# Side-chain preferences of a minibinder against a VOC domain-containing protein

The target, a VOC domain-containing protein or possibly one domain of it: MYEIDFVEFPSSSAAGSSGFFEKAFGWTATAYGPAYTDVQSGGVVSFGFQQDTAQQTAAPLVTIRTDDLARARASVEAAGGIVTVEPFSFPGGRRFHFREPGGAELAVWSPDS

The starting design, an 82-residue minibinder: QVDYYFPAHALRRAVKAGDEAIDKLIKNVKEVIAKGTKAERKKQKEILEEGAKENEKRGDEKSKKQAKALRILIDFIDKVDQ

Folding the sequences together gives this model.
């Protein structure tokens, strides 16, 4: 099963970005350090705002959740996608990035390592 | 290498799924934290502390569970670095 789980945005001000959505839409923002904020909408998808230029992507990063990261990678490659960032571990799971044939970059993550 | 922030969405999904999912997430995060350097754990602790404080302010049950999980991880970092 594949589900869009969150979108991570590059931002010059993580607190400024999340504060905007709190004020405009009443969404719940949580800071995780000075450079990253999490914003929960009323729905399934959340926003992350990444202020750290060393960790930002150039464009919003749509992130897809799966229970089987290896199968997801194989499916992406079989469909003509190219892995742009090899699978890496982070607290709570693993993630890779890919580019689809039309040029958009996305991520896939799994809570299971 | 790339510094990791805490994946708030993973914690939120574990809380919705129940205590067993929370325990599994905590175990997995502890394993990743333990493999890092002392400097990485210090940065992780600062990130977790801010998240915990923000969740504690809200007072609803799901936020309380999220904060509790974050506090368990913070205590683990302190123990590893003693």

The site lay mostly on the target's strands. Binder helix 1 ran across the target's aromatic Phe6, Tyr32, Phe90 and Trp109 and reached its acidic Asp5 and Asp38. Helix 2 met the target loop around Pro91, while helix 3 and the following loop lay along target Thr28 to Gly33.

All structures and outcomes here are a model's predictions, plausible but never checked by measurement. Each candidate was made from, and compared with, the best design so far.

## 1. p.Asp3Pro + p.Arg12Met

Binder Asp3, in the opening loop, made a backbone hydrogen bond to target Gln55. Arg12, in helix 1, formed a salt bridge with target Asp38 and contacted Gln40 and Ser46. The candidate was predicted to bind worse and could not be placed reliably. Methionine cannot replace a salt bridge, though proline's rigidity may also have mattered.

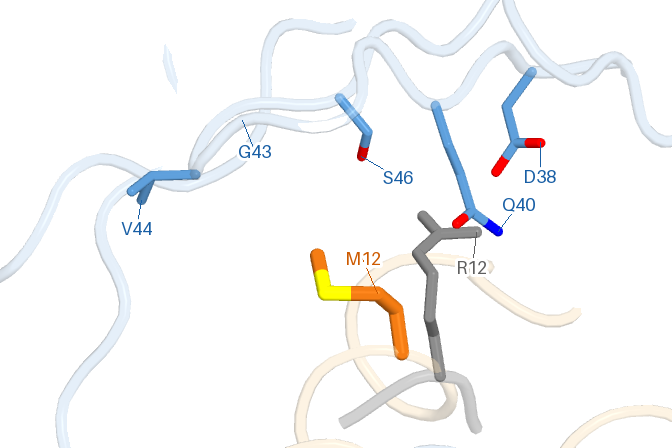
p.Arg12Met beside target Asp38, Gln40 and Ser46, with the old side chain gray, the new one orange and target residues blue. Each close-up shows one of several predicted models, with close polar atoms joined by dashes; the text follows the consensus of the predictions, so the two can differ.

## 2. p.Tyr4Leu + p.Leu25Phe

Binder loop residue Tyr4 rested on target Phe88 and Phe90, and Leu25 in helix 2 grazed target Gly92. Predicted affinity was about the same, so the starting design stayed. Leu4 only brushed target Gln55, while Phe25 sat more fully against Gly92. These changes may have offset each other.

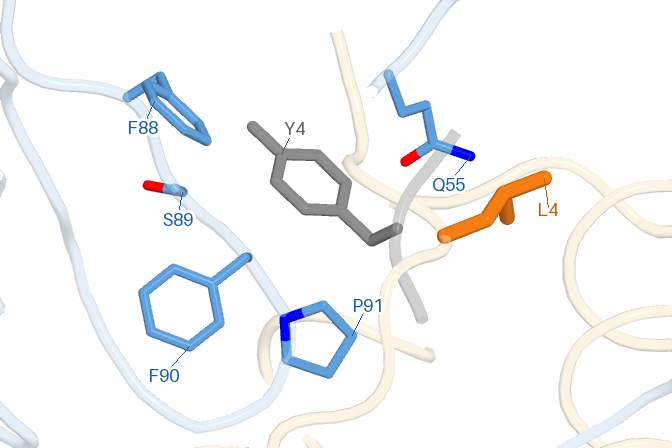
p.Tyr4Leu with target Gln55, Phe88 and Phe90.

## 3. p.Tyr5Thr + p.Arg12Pro

In helix 1, Tyr5 leaned on target Tyr36 and Arg12 paired with target Asp38. The mutations were expected to hurt, and no dependable complex emerged. An aromatic ring and a charge were gone, and proline, lacking a backbone amide hydrogen, probably disturbed the helix.

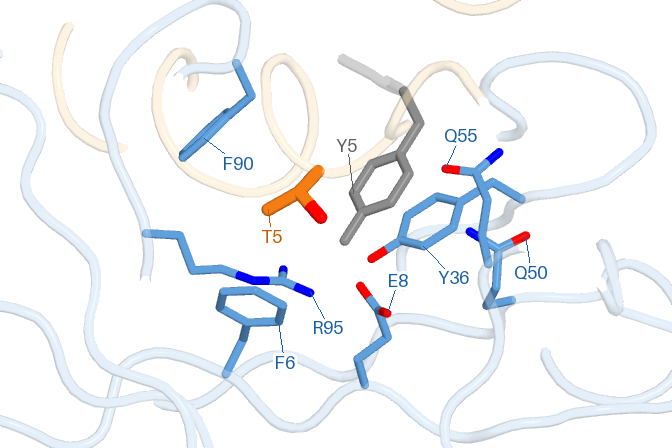
p.Tyr5Thr, overlaid on the earlier design's pose, near target Tyr36 and Phe90.

## 4. p.Leu25Arg + p.Glu50Asp

Binder Leu25 lightly touched target Gly92, and Glu50 in helix 3 lay against target Ala31 and Gly33. The result was a predicted loss, with the binder's position uncertain. Arginine brought charge toward an uncharged contact and aspartate kept an acid while shortening its reach; either could have been unfavorable.

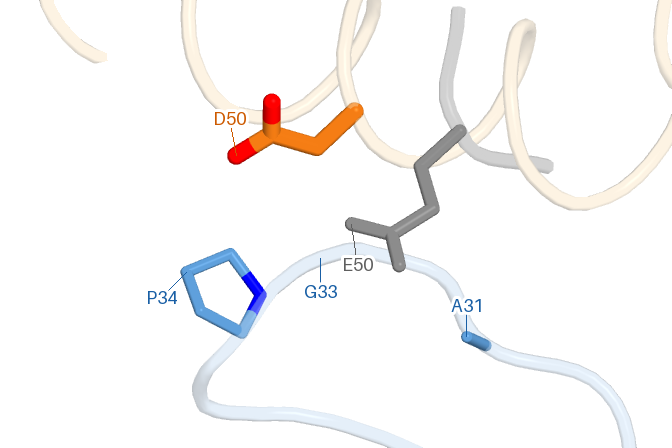
p.Glu50Asp beside target Ala31, Gly33 and Pro34.

## 5. p.Val29Ser + p.Glu50Ala

Val29 in helix 2 contacted target Pro91, while binder Glu50 met target Ala31 and Gly33. This candidate was predicted to bind better and became the best design so far. Ser29 kept the Pro91 contact and hydrogen-bonded to the backbone of target Gly92, and Ala50 settled against target Tyr32. The new bond, the removal of an acid near an aromatic ring, or both may have helped.

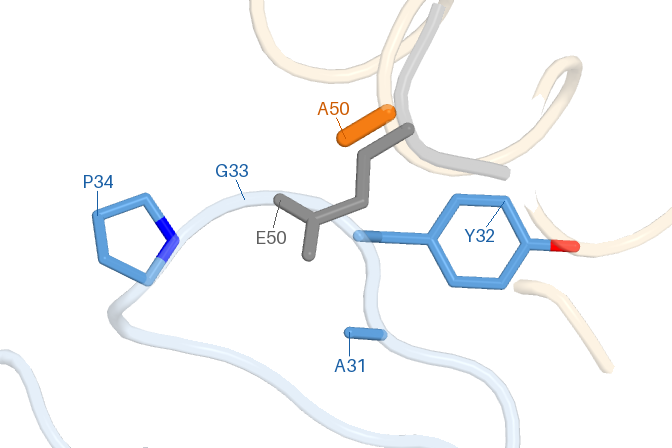
p.Glu50Ala with target Ala31, Tyr32 and Gly33.

## 6. p.Ala10Val + p.Arg58His

Ala10 in helix 1 touched target Trp109. Binder loop residue Arg58 rested on target Thr28 and hydrogen-bonded to Thr30 and the Ala29 backbone. Predicted affinity was essentially unchanged, and neither mutation was kept. Val10 additionally reached target Phe90 and Gly92. His58 reproduced arginine's contacts, suggesting that hydrogen bonding mattered more than charge there.

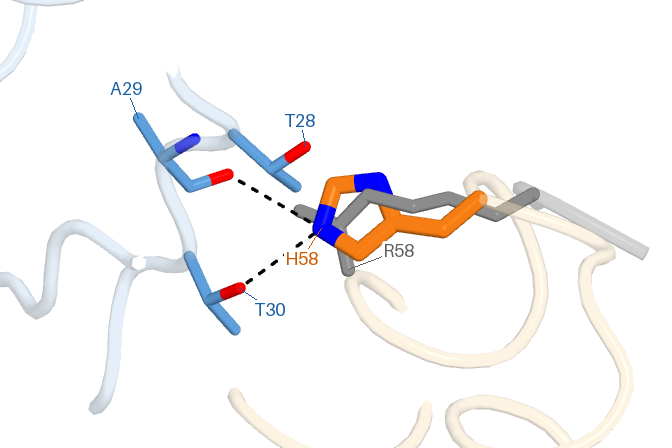
p.Arg58His along target Thr28, Ala29 and Thr30.

## 7. p.Arg12Leu + p.Leu70Ile

Binder Arg12 bridged to target Asp38 and hydrogen-bonded to Gln40 and Ser46; Leu70 in helix 4 touched target Tyr32. A large predicted loss followed, with no trustworthy placement. Leucine's side chain can make none of those polar bonds, a likelier cause than the conservative change at position 70.

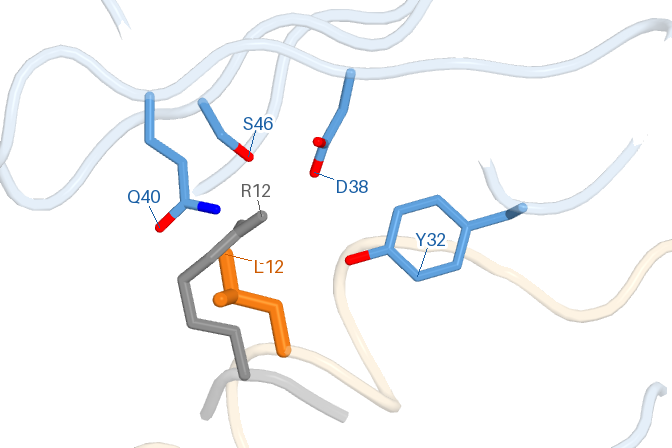
p.Arg12Leu among target Asp38, Gln40 and Ser46.

## 8. p.Ala8Leu + p.Arg12Met

Ala8 in helix 1 fitted against target Tyr32 and Asp38, the latter also binder Arg12's charged partner. Predicted affinity was far lower, and the model settled on no clear arrangement. The drop exceeded that of candidate 1, which also carried Met12, hinting that Leu8 added crowding, although the designs differed elsewhere too.

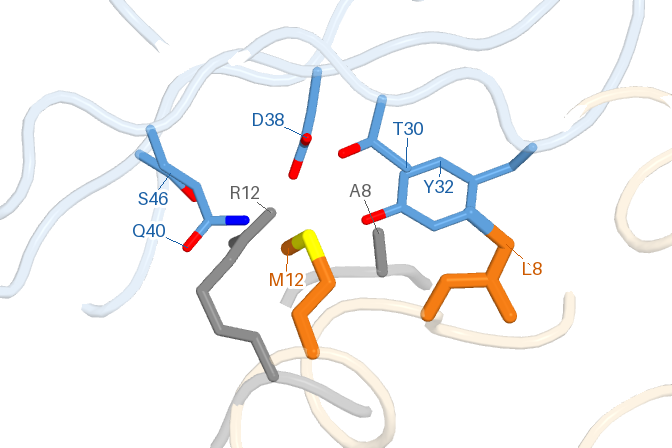
p.Ala8Leu + p.Arg12Met near target Tyr32, Asp38 and Gln40.

## 9. p.Tyr4Arg + p.Glu54Ile

Binder Tyr4 now only skimmed target Gln55 and Phe90. Glu54 in helix 3 lay on target Thr30 and Ala31, hydrogen-bonding to the latter's backbone. The pair was expected to hurt badly, and the binding geometry was unresolved. Losing that bond or placing a charge near Phe90 might have been responsible.

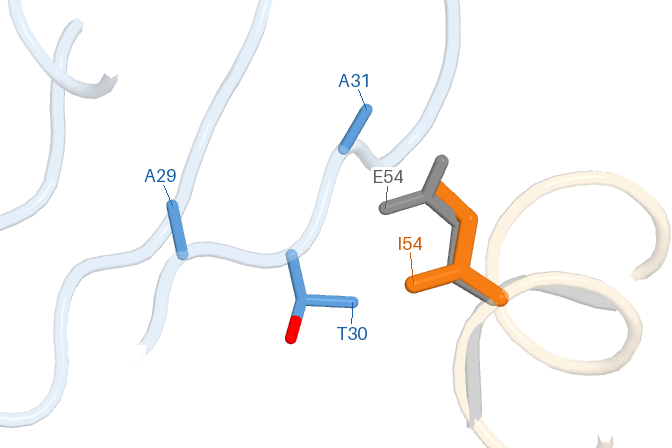
p.Glu54Ile, overlaid on the earlier design's pose, beside target Ala29, Thr30 and Ala31.

## 10. p.Arg13Gln + p.Leu25Phe

Arg13 in helix 1 formed salt bridges with target Glu3 and Asp5 but pressed against the positively charged target Arg65. Binder Leu25 grazed target Gly92. This was a predicted gain, and both mutations were carried forward. Gln13 lay against target Arg65 and Trp109, and Phe25 against Gly92. Since candidate 2 had included Phe25 without benefit, relief of charge repulsion seemed the likelier explanation.

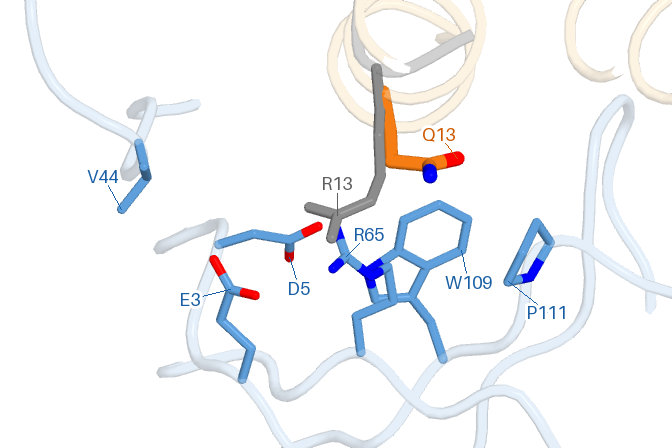
p.Arg13Gln with target Glu3, Asp5, Arg65 and Trp109.

## 11. p.Ala8Arg + p.Ala10Met

Both alanines faced the target from helix 1, Ala8 against its Tyr32 and Asp38, and Ala10 against its Gly92 and Trp109. The candidate was predicted to bind far worse and had no reliable bound structure. Valine had been tolerated at position 10, but these longer side chains probably left the helix too little room.

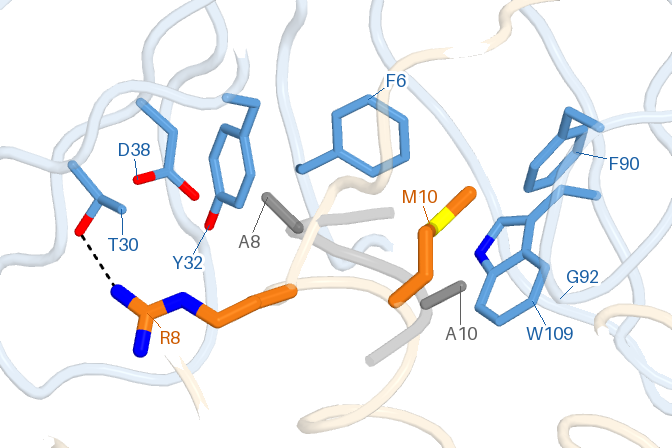
p.Ala8Arg + p.Ala10Met among target Tyr32, Asp38, Gly92 and Trp109.

## 12. p.Phe6Met + p.Ala50Tyr

Binder Phe6 in helix 1 and Ala50 in helix 3 both touched target Tyr32. Predicted affinity was higher, making this the best design so far. Met6 nestled among target Phe6, Phe90 and Trp109, while Tyr50 covered target Tyr32 and Gly33. Binder Gln1 and Asp3 also reached target Phe88, and Asp3 formed a salt bridge with target Arg95. Flexible methionine plausibly suited the aromatic cluster, and the new contacts together apparently outweighed lost hydrogen bonds to target Ala31.

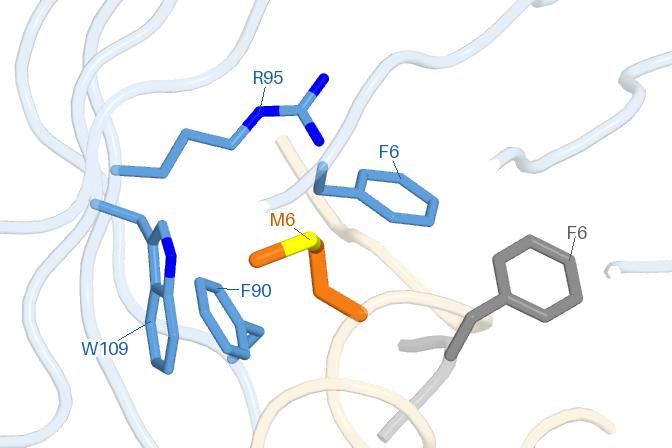
p.Phe6Met, with the old binder overlaid on the new pose, among target Phe6, Phe90, Arg95 and Trp109.

## 13. p.Met6Phe + p.Gly36Met

Binder Met6 occupied the target's aromatic cluster, whereas Gly36, in a binder loop, had no steady contact. The predicted loss was large. The restored phenylalanine lay on target Tyr32 and Pro91 instead, and binder Asp3 lost its salt bridge. Met36 reached Pro91 as binder Ile33 left it. Vacating the cluster was a likely cause, though replacing a loop glycine may have contributed.

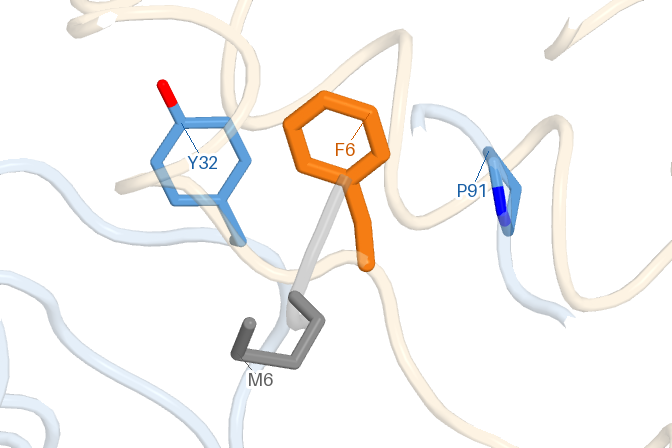
p.Met6Phe, with the old binder overlaid on the new pose, near target Tyr32 and Pro91.

## 14. p.Lys30Met + p.Tyr50Ala

Lys30 in helix 2 made no lasting target contact, while binder Tyr50 covered target Tyr32 and Gly33. Predicted affinity was much lower. Met30 also stayed off the interface, Ala50 retained only Tyr32, and binder Met6 lost touch with target Phe6. This suggested that tyrosine's broad ring helped position the whole binder.

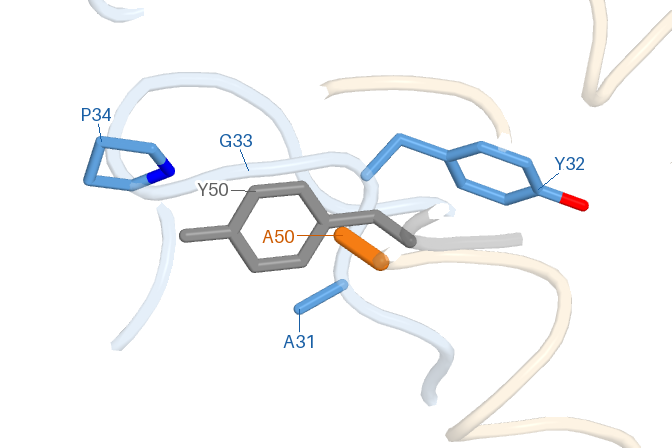
p.Tyr50Ala beside target Tyr32 and Gly33.

## 15. p.Val32Trp + p.Ile47Phe

Val32 in helix 2 rested on target Ser89, Phe90 and Pro91, and Ile47 in helix 3 on target Tyr32. Enlarging both was expected to hurt severely. Trp32 kept the same partners, but Phe47 had no steady contact and binder Ser29 lost its hold on target Pro91 and Gly92. The added bulk may have shifted the helices.

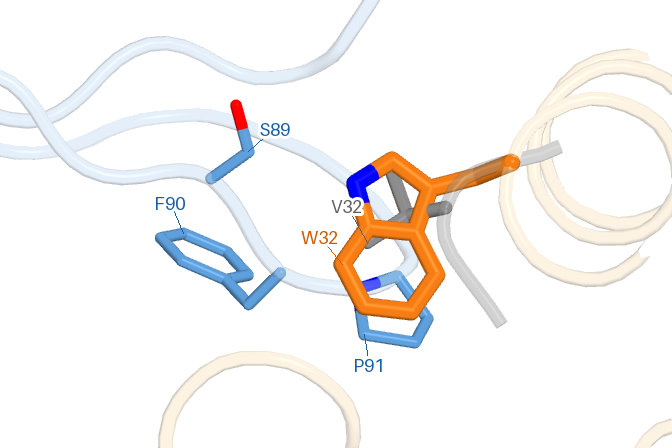
p.Val32Trp against target Ser89, Phe90 and Pro91.

## 16. p.Gln1Pro + p.Met6Phe

The binder's terminal Gln1 touched target Val85 and Phe88, and its Met6 met target Phe6, Phe90 and Trp109. This candidate was predicted to bind much worse. Pro1 made no stable contact, phenylalanine again lay outside the cluster, and binder Asp3 again lost target Arg95. The resemblance to candidate 13 pointed toward position 6, although neither candidate changed it alone.

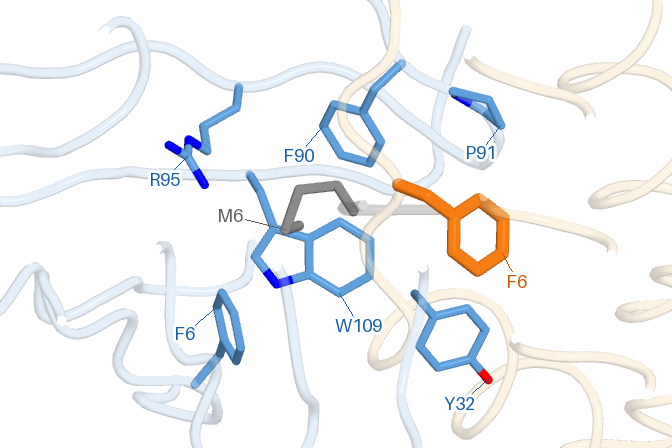
p.Met6Phe with target Phe6, Tyr32, Phe90, Pro91 and Trp109.

## 17. p.Gly51Trp + p.Glu54Trp

In helix 3, Gly51 brushed target Ala31 and Tyr32, and Glu54 lay on target Thr30 and Ala31. The outcome was a predicted loss. Trp51 pressed against Tyr32 and Trp54 kept glutamate's partners, so the contacts did not explain the decline.

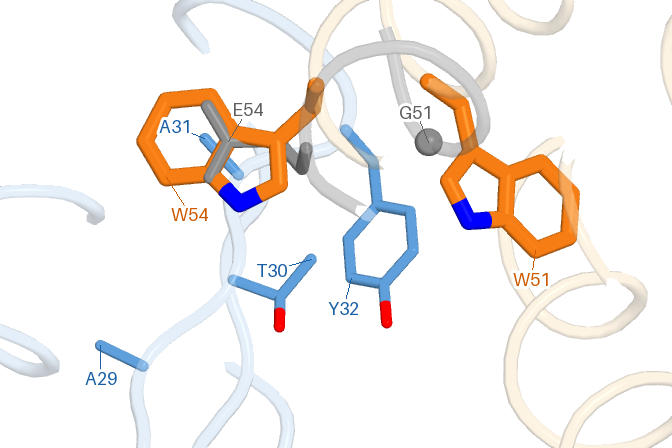
p.Gly51Trp + p.Glu54Trp along target Thr30, Ala31 and Tyr32.

## 18. p.His9Ala + p.Glu54Tyr

His9 in helix 1 hydrogen-bonded to target Asp5 and lay against target Phe6 and Trp109; binder Glu54 contacted target Thr30 and Ala31. Predicted affinity fell sharply. Ala9 retained only target Phe6, whereas Tyr54 kept its neighbors and added a hydrogen bond to the target's Ala29 backbone. Losing histidine's combination of ring packing and polar bonding was probably the greater cost.

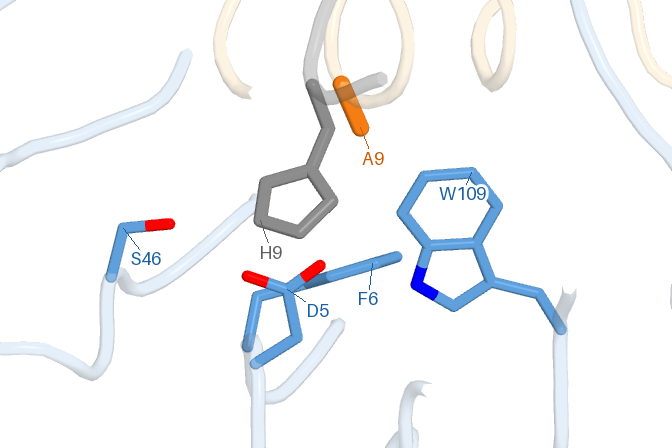
p.His9Ala near target Asp5, Phe6 and Trp109.

## The resulting design and what the predictions favored

Candidate 12 was the best overall and was predicted to bind far better than the start. It carried p.Phe6Met + p.Arg13Gln + p.Leu25Phe + p.Val29Ser + p.Glu50Tyr.

Its sequence: QVDYYMPAHALRQAVKAGDEAIDKFIKNSKEVIAKGTKAERKKQKEILEYGAKENEKRGDEKSKKQAKALRILIDFIDKVDQ

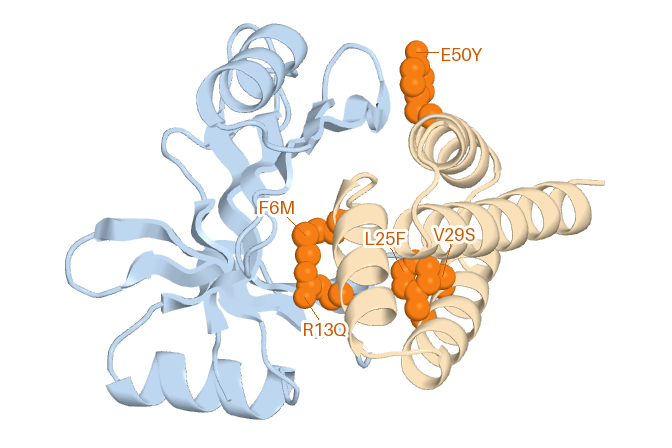
The final complex, with the target pale blue, the binder pale orange and side chains that differ from the start as orange spheres.

Because mutations came in pairs, preferences at single positions remained inferences. The predictions favored an interface centered on binder helix 1: flexible methionine at 6 for the target's aromatic cluster, histidine at 9 for target Asp5 and Trp109, arginine at 12 for target Asp38, and neutral glutamine at 13 beside target Arg65. Around this core, they favored serine at 29 to bond with the target's Gly92 backbone, tyrosine at 50 over target Tyr32, and a hydrogen-bonding side chain at 58 beside target Thr30.

They disfavored long side chains at binder positions 8 and 10 together, large aromatics at 32 and 47 together, paired tryptophans at 51 and 54, and a return to phenylalanine at 6. Every candidate that replaced binder Arg12 or Glu54 was predicted to bind worse.